Substitutions in a 91-residue minibinder against signal recognition particle (Hyphomicrobiales)

The target is signal recognition particle from Hyphomicrobiales, and the chain used here may be only one domain of it. The target sequence is: MADTNYDLAESLGNLIAAEEFCDLSYNQDAIASFIEQKVPADDLEFVNSLDTDILYASDQLSEMSGSRKTAFCTQIKRTAKHYGFSK

The binder is a minibinder of 91 residues, and its starting sequence is: SEDKEAARALRELIEASLAEAERLEALAADNPELLHEVQMVRRNVEKARRFLDAIEQRPPSDENLEKIRKLRGAVAFWYGLLGRIEARARQ

The two are predicted to dock like this:
Amino acid sequence: MADTNYDLAESLGNLIAAEEFCDLSYNQDAIASFIEQKVPADDLEFVNSLDTDILYASDQLSEMSGSRKTAFCTQIKRTAKHYGFSK
Amino acid sequence: SEDKEAARALRELIEASLAEAERLEALAADNPELLHEVQMVRRNVEKARRFLDAIEQRPPSDENLEKIRKLRGAVAFWYGLLGRIEARARQ
């Protein structure tokens, strides 16, 4: 079913957009391995979806500050560690 | 202005894509796999519309213009995909 790839692109896009916003540094090889395991090599739909979801998330994050940012980035750090993108 | 022209062009493409998706949903009503594919494209184009709505509430800027141009490329991809879905449905 193709809807799993759209949901994956949204989730991964949110995590990627949050990297700079939350002052994180993800392991790029881990991200590449994750995509290689989940997404067929010729799935251009995934790439298009991921690019747009990164755009949307980055734009939305730019308006977040204060305690809301702290809570968000705290959860992002836990999520990124869970998926192996950070230590 | 360049910002208004780019936004107008993108909105026209978005509305054309949504109209085409609605038409294809009717054509694919008895084919759940094709119907689902069209619905997923429509969902993504609707997200693009909401993003453009938000950008148009802002003062023009080079940053917003680049976001509009990037988004137009993505919606053009979705529009082309609808054509490919229709071609498969006719086989």
């Amino acid at each position: 079913m193709a809807d799993t790839n759209y949901d994956l692109a949204e989730s991964l896009g949110n995590l990627i957009a949050a990297e700079e916003f939350c002052d994180l540094s993800y392991n790029q090889d881990a991200i590449a391995s994750f995509i290689e395991q989940k997404v067929p090599a010729d799935d251009l739909e995934f790439v298009n979806s991921l690019d747009t979801d990164i755009l949307y998330a980055s734009d939305q994050l730019s308006e977040m500050s204060g305690s809301r940012k702290t809570a968000f980035c705290t959860q992002i750090k836990r999520t990124a560690k869970h998926y192996g993108f950070s230590k | 202005s360049e910002d208004k022209e780019a936004a107008r062009a993108l909105r026209e493409l978005i509305e054309a894509s949504l109209a085409e998706a609605e038409r294809l949903e009717a054509l694919a009503a008895d084919n759940p796999e094709l119907l689902h594919e069209v619905q997923m494209v429509r969902r993504n184009v609707e997200k693009a519309r909401r993003f453009l709505d938000a950008i148009e509430q802002r003062p023009p800027s080079d940053e917003n213009l680049e976001k509009i141009r990037k988004l137009r490329g993505a919606v053009a991809f979705w529009y082309g995909l609808l054509g490919r879905i229709e071609a498969r449905a006719r086989q």

Every structure and every binding outcome on this page was computed with a structure prediction model, and none was measured. Whether any of these designs really binds is unknown.

The site lies mostly on helices of the target. It mixes greasy and aromatic residues (Y6, L44, L55, Y56) with a strong scatter of acids (E10, E45, D53, D59, E63), plus small polar residues such as N48, S49 and T52. The binder covers it with its second and third helices and the loop between them. In the starting model, helix 2 placed H36, M40 and N44 near the target's D3 and Y6, K47 between the acids E10 and D53, and F51 against L55, Y56 and D59. The backbone of A48 hydrogen-bonded to Y56. In the loop, R58 paired with D59. On helix 3, K67 reached L55 and D59, L71 lay on Y56, the backbone of A74 hydrogen-bonded to N48, and F77, W78 and L81 covered the stretch from L44 to N48. This starting design was the first current lead.

The K67N variant was scored against the current lead, and its predicted binding was judged far worse. In the lead, K67 on helix 3 lay against the target's L55 and formed a salt bridge with D59. N67 kept only a marginal touch on L55 and lost the salt bridge. The backbone hydrogen bonds of A48 and A74 and the packing of L71 on Y56 went too, while N44 gained contact with S49. The likely reason is that asparagine is shorter and has no charge to offer the acid. The lead was unchanged.

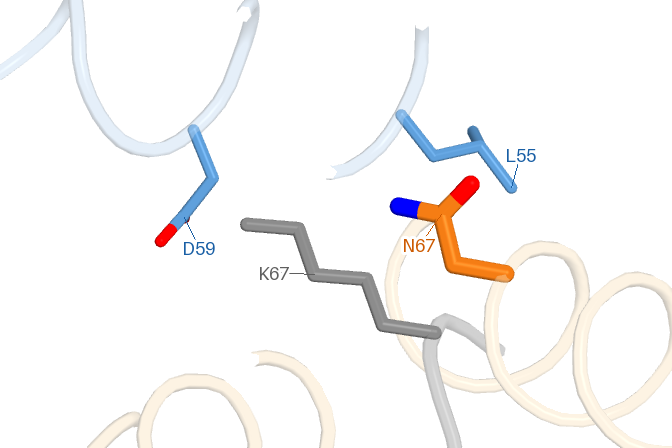
Close-up of K67N, with the old side chain in gray, the new one in orange and the target's L55 and D59 in blue. In every panel, a dashed line is a polar contact in that particular model; the text follows the consensus of the predictions, so the two can differ.

In this binder, A48L was predicted to reduce binding, by a plain margin. A48 sits on helix 2, where its backbone hydrogen-bonded to the target's Y56. The leucine packed against T52 instead, and that hydrogen bond was gone. Nearby, R43 and K47 picked up contacts with Y6 and W78 one with E45, but K67 lost its packing on L55 and L71 its packing on Y56. A plausible reading is that the larger side chain did not fit where the helix had run close to the target. The lead stayed as it was.

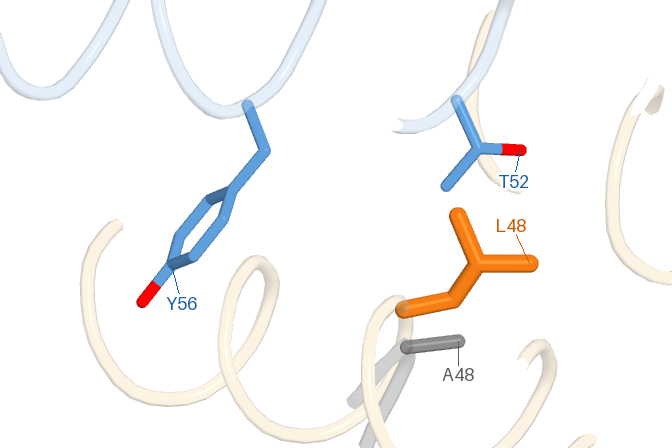
Close-up of A48L, with the target's T52 and Y56.

The complex formed by the target and the binder bearing N44Y, K67F and A74T was predicted to be much looser than with the current lead. Y44 made more contacts than N44 had, adding S49, T52 and D53 to Y6, with a hydrogen bond to D53. F67 gave up the salt bridge to D59 and hardly met L55. T74 lost the backbone hydrogen bond to N48, and K47 lost its salt bridge with E10. The loss of positive charge at 67 probably contributed, but the three substitutions came together and their shares cannot be separated. The lead was kept.

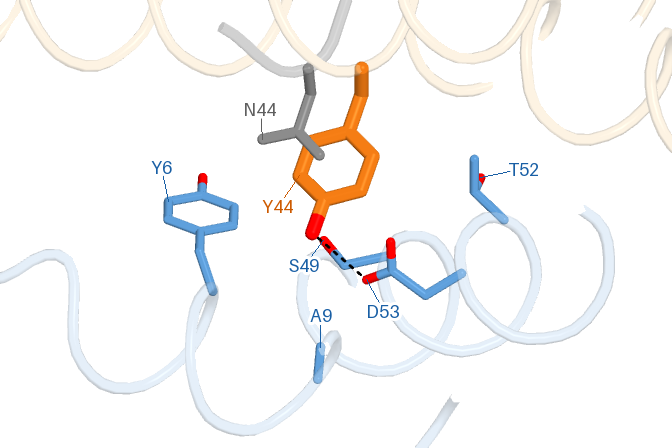
Close-up of N44Y, with the target's Y6, A9, S49, T52 and D53.

K47R in the binder was expected to raise affinity for the target, by a plain margin. K47, on helix 2, had bridged the target's E10 and D53 and packed on Y56. R47 kept the salt bridge with D53 and the packing on Y56, but no longer paired with E10, and W78 moved off N48. The contact list is therefore shorter, and does not explain the gain. At most, arginine preserved the positive charge that this acidic patch favors. The K47R variant became the current lead, and R47 was carried forward.

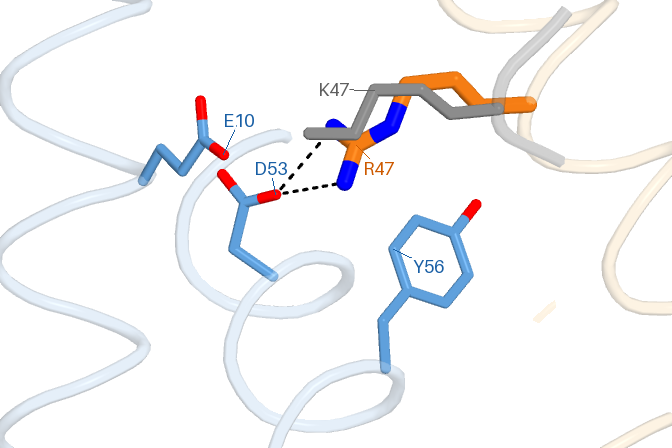
Close-up of K47R, with the target's E10, D53 and Y56.

As a variant of the current lead, W78R was predicted to be a much weaker binder of the target. W78, on helix 3, now packed on the target's T52. R78 replaced that packing with a hydrogen bond to S49, and the backbone hydrogen bond from A74 to N48 disappeared. One inference is that the long charged side chain disturbed the way helix 3 sat here, though the contacts only partly account for so large a drop. The lead did not change.

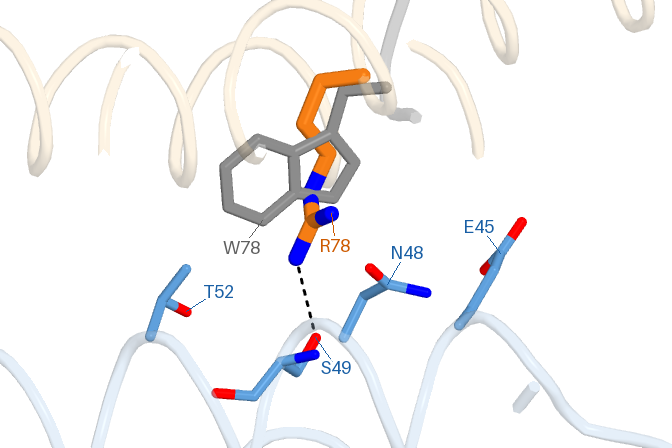
Close-up of W78R, with the target's E45, N48, S49 and T52.

The L71Y variant was scored against the current lead, and its predicted binding was judged far worse. L71 faces the target from helix 3 and had packed on Y56. Y71 touched both L55 and Y56 and hydrogen-bonded to D59, so it looked better connected by itself. The whole binder shifted on the target, however: R47 lost its salt bridge with D53, and F51 came away from L55 and Y56. N44 and K70 gained some contact in return. The bulk of tyrosine probably forced the shift. The lead stayed in place.

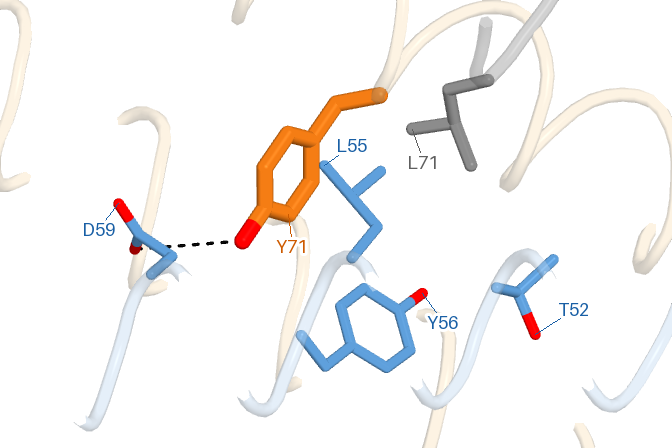
Close-up of L71Y, with the target's T52, L55, Y56 and D59.

In this binder, E33A, R58E and K70L together were predicted to reduce binding greatly. Before the change, E33 on helix 2 only grazed the target's M1, K70 on helix 3 only grazed L55, and R58 in the loop formed a salt bridge with D59. The model could not place the variant with confidence, so there are no new contacts to compare. Reversing the charge at 58 would set acid against acid and is the likeliest source of trouble, but the trio was not taken apart. The lead was retained.

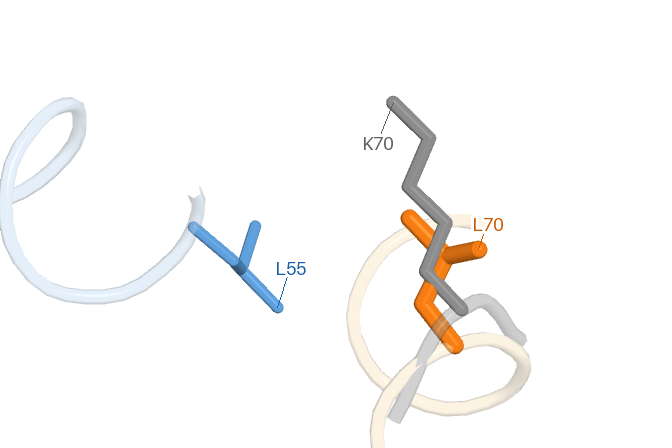
Close-up of K70L, with the target's L55.

The complex formed by the target and the binder bearing M40V was predicted to be much looser than with the current lead. M40, on helix 2, packed on the target's Y6, and V40 still did. The changes were elsewhere: K67 lost L55, A74 lost its backbone hydrogen bond to N48, and F77 lost L44, while N44, K70 and R58 gained contacts, including a salt bridge from R58 to E63. Valine is shorter and stiffer than methionine, which may have altered how the helix settled, but the contacts do not settle the matter. The lead was not replaced.

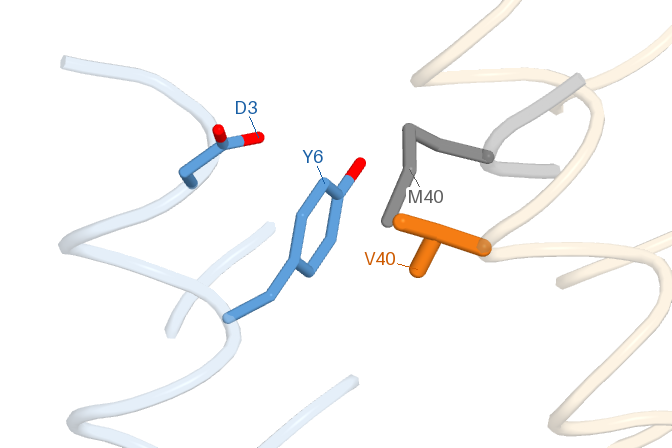
Close-up of M40V, with the target's D3 and Y6.

R58Q in the binder was expected to lower affinity for the target, and by a large margin. R58, in the loop between helices 2 and 3, had formed a salt bridge with the target's D59. Glutamine is polar but uncharged, so it cannot make that pairing, which is the probable reason for the loss. The variant had no reliable predicted placement, so its own contacts cannot be described. R58 remained in the lead.

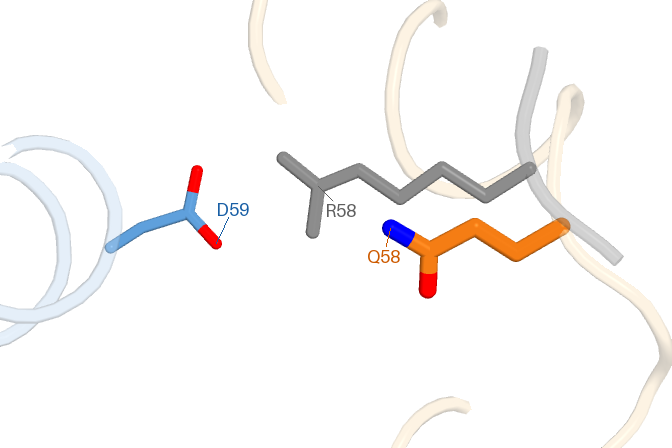
Close-up of R58Q, with the target's D59.

As a variant of the current lead, the binder with A48I, F51H and L71F was predicted to be a much weaker binder of the target. All three positions lie around Y56: A48 came close to it, F51 packed on L55, Y56 and D59, and L71 packed on Y56. Again no trustworthy arrangement was predicted. Exchanging the greasy F51 for the more polar histidine may have cost packing, but with three changes at once no single one can be blamed. The lead was unchanged.

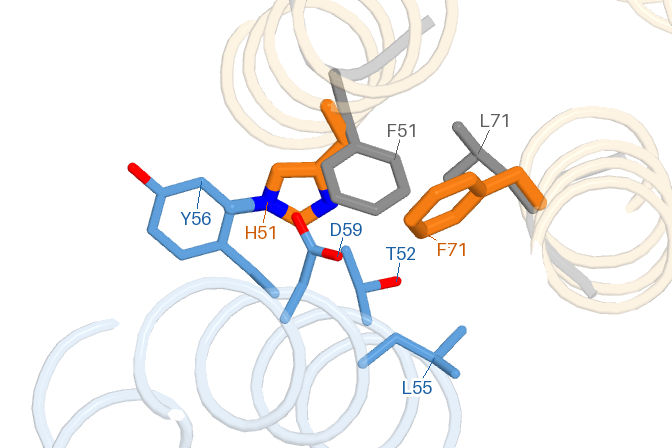
Close-up of F51H and L71F, with the target's T52, L55, Y56 and D59.

The L71P variant was scored against the current lead, and its predicted binding was judged far worse. L71 had packed on the target's Y56 from within helix 3. Proline disrupts helices, and that is the likely problem, since this helix carries much of the interface. The model gave no dependable position for the variant on the target. The lead kept L71.

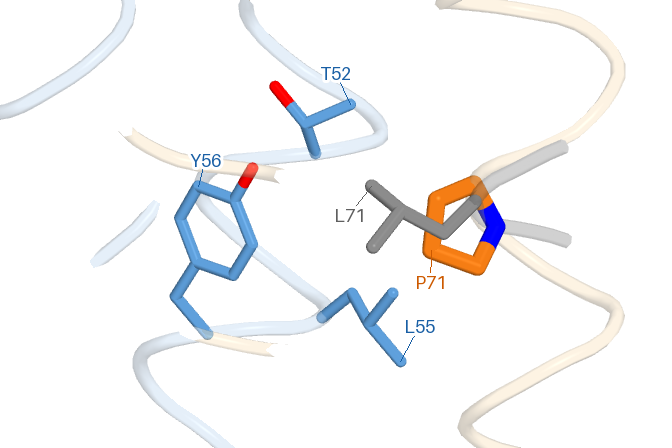
Close-up of L71P, the variant laid onto the earlier design's pose, with the target's T52, L55 and Y56.

In this binder, W78H was predicted to reduce binding greatly. W78 had packed on the target's T52, and H78 made a hydrogen bond to N48 instead. No other contact was seen to change. Histidine is smaller and more polar than tryptophan, so some packing was given up, but that swap alone does not explain the size of the drop. W78 stayed in the lead.

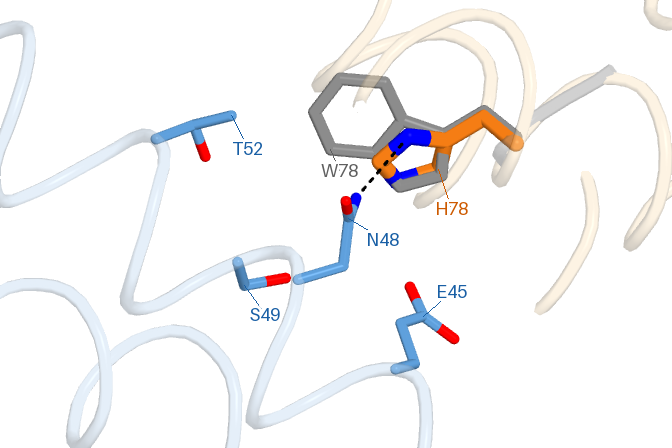
Close-up of W78H, with the target's E45, N48, S49 and T52.

The complex formed by the target and the binder bearing M40Q, N44Q and A54K was predicted to be tighter than with the current lead, by a plain margin. All three positions are on helix 2. Q40 kept the packing on the target's Y6 that M40 had made, and Q44 packed on Y6 where N44 had only skimmed it. A54 had touched nothing steadily, while K54 formed salt bridges with D59 and E63. R58 also reached E63, and W78 gained a hydrogen bond to E45. The new positive charge beside two acids is the most obvious candidate for the gain, though nothing isolates it from the two glutamines. This variant became the current lead, with Q40, Q44 and K54 joining R47.

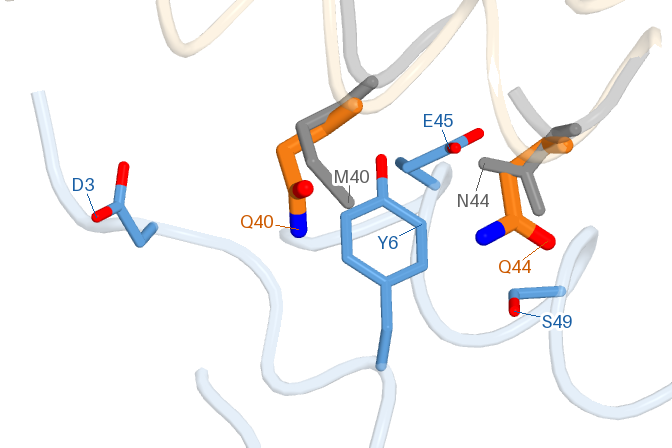
Close-up of N44Q and M40Q, with the target's D3, Y6, E45 and S49.

L71D in the binder was expected to lower affinity for the target, by a plain margin. L71 had packed on Y56, and D71 still did, with an added hydrogen bond to the same residue. Q40 gained a hydrogen bond to D3 and K70 packed on L55. Against that, the backbone hydrogen bonds of A48 and A74 were lost, as was the one from W78 to E45, and the binder's E37 came near the target's E45, acid to acid. A charged side chain probably suits this greasy contact poorly. The lead was kept.

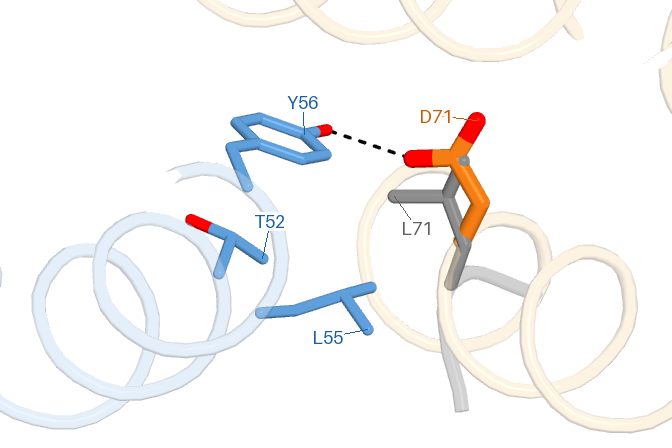
Close-up of L71D, with the target's T52, L55 and Y56.

As a variant of the current lead, the binder with S17A, N31D and W78F was predicted to be a weaker binder of the target, again plainly so. S17 on helix 1 and N31 in a loop had no steady contact with the target, and neither did their replacements. W78 had hydrogen-bonded to E45 and packed on E45 and T52, whereas F78 packed on N48. The backbone hydrogen bond from A74 to N48 was lost, and E37 drew close to E45. Phenylalanine cannot make tryptophan's hydrogen bond, which may matter, but the changes were not tested apart. The lead stayed.

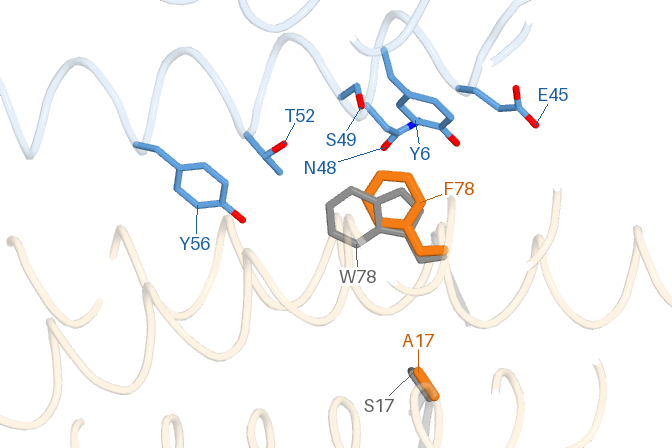
Close-up of W78F and S17A, with the target's Y6, E45, N48, S49, T52 and Y56.

The W78T variant was scored against the current lead, and its predicted binding was judged equivalent. The hydrogen bond to E45 and the packing on E45 and T52 gave way to one hydrogen bond from T78 to N48. R47 regained a salt bridge with E10, while E37 came near the acid D3. The salt bridge may have offset the lost packing. With no predicted advantage, the variant was not adopted, and W78 remained.

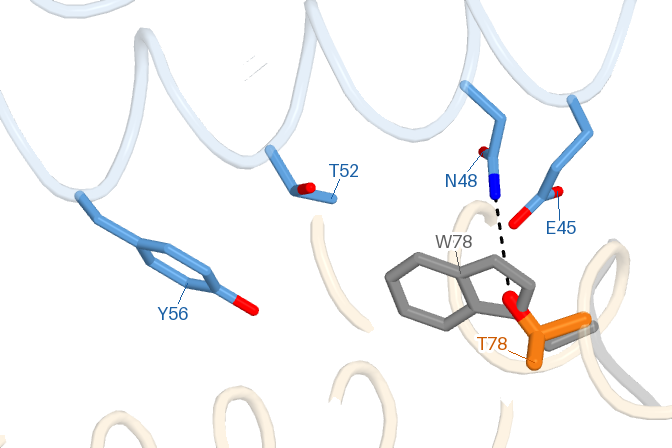
Close-up of W78T, with the target's E45, N48, T52 and Y56.

In this binder, E37W, F51V and F77H together were predicted to reduce binding greatly. E37 had packed on the target's M1, F51 on L55, Y56 and D59, and F77 on L44, E45 and N48. The variant could not be placed reliably. Two large aromatic side chains were lost from the interface at once, which probably cost packing, but the effect of each substitution remains unknown. The lead was unchanged.

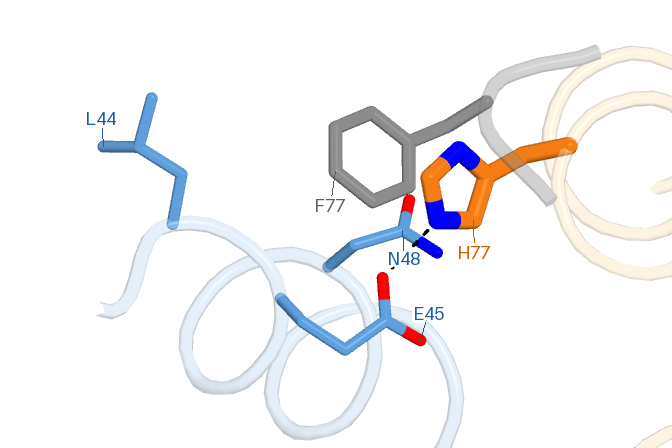
Close-up of F77H, with the target's L44, E45 and N48.

The complex formed by the target and the binder bearing L71F was predicted to be much looser than with the current lead. This was the single substitution at a position where phenylalanine had earlier been tried only in company. F71 packed on the target's T52 and L55 rather than on Y56. A48 lost its backbone hydrogen bond to Y56, F51 lost L55 and R58 lost E63, against one new hydrogen bond from K54 to Q60. The flat, bulkier ring probably fitted less well than leucine. L71 was kept.

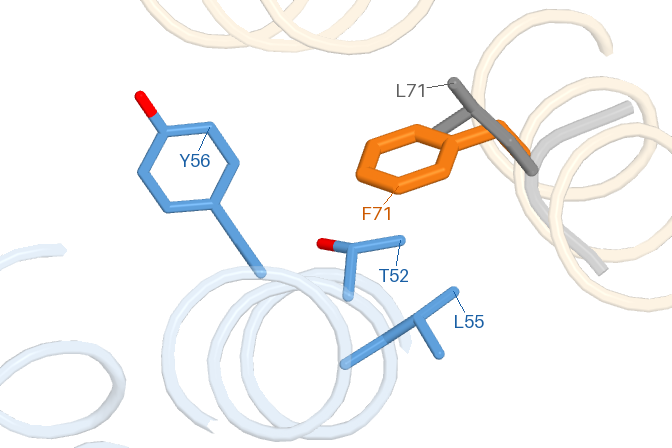
Close-up of L71F, with the target's T52, L55 and Y56.

The overall best design was therefore the one carrying M40Q, N44Q, K47R and A54K, predicted to bind far better than the starting design. Its sequence is: SEDKEAARALRELIEASLAEAERLEALAADNPELLHEVQQVRRQVERARRFLDKIEQRPPSDENLEKIRKLRGAVAFWYGLLGRIEARARQ

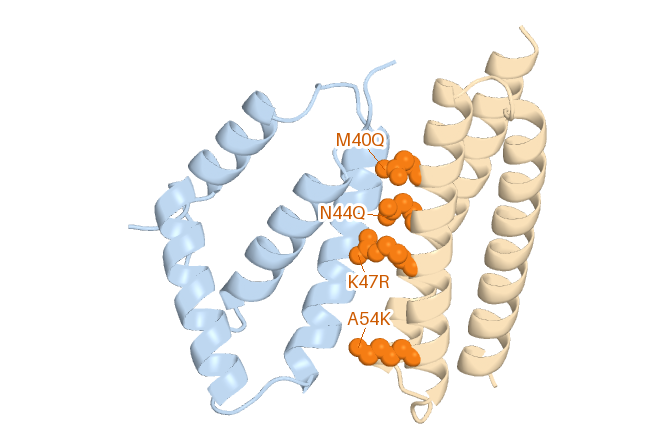
The whole final complex, with the target in pale blue, the binder in pale orange and the side chains that differ from the start as orange spheres.

Taken together, the predictions favor a binder that sets positive charge against this target's acids and keeps a close, greasy contact around Y56 and L55. Positions 58 and 67 each call for a long, positively charged side chain facing D59: the neutral R58Q and K67N were each predicted to be far worse alone. At 47, arginine was favored over lysine, near D53 and Y56. Lysine at 54, reaching D59 and E63, looks promising, though it arrived together with the two glutamines.

Position 71 favors leucine. Tyrosine, phenylalanine, proline and aspartate were all predicted to do worse there by themselves, even when they made new contacts of their own. Position 48 favors a small residue, since leucine alone weakened the predicted binding; isoleucine was seen only within a failing group. At 40, valine was poorly tolerated, while glutamine was accepted as part of a successful group, as it was at 44.

Position 78 is harder to read. Arginine and histidine were far worse in an earlier lead, phenylalanine was worse in company, and threonine matched tryptophan in the later lead, so tryptophan is a safe choice but perhaps not a necessary one. F51, A74 and F77 make substantial contacts but were changed only in groups, so keeping them is prudent rather than proven. The things to avoid are acids facing the target's acids, bulk at 48 or 71, and proline within helix 3. A new hydrogen bond is not enough by itself: several variants gained one and were still predicted to bind less well.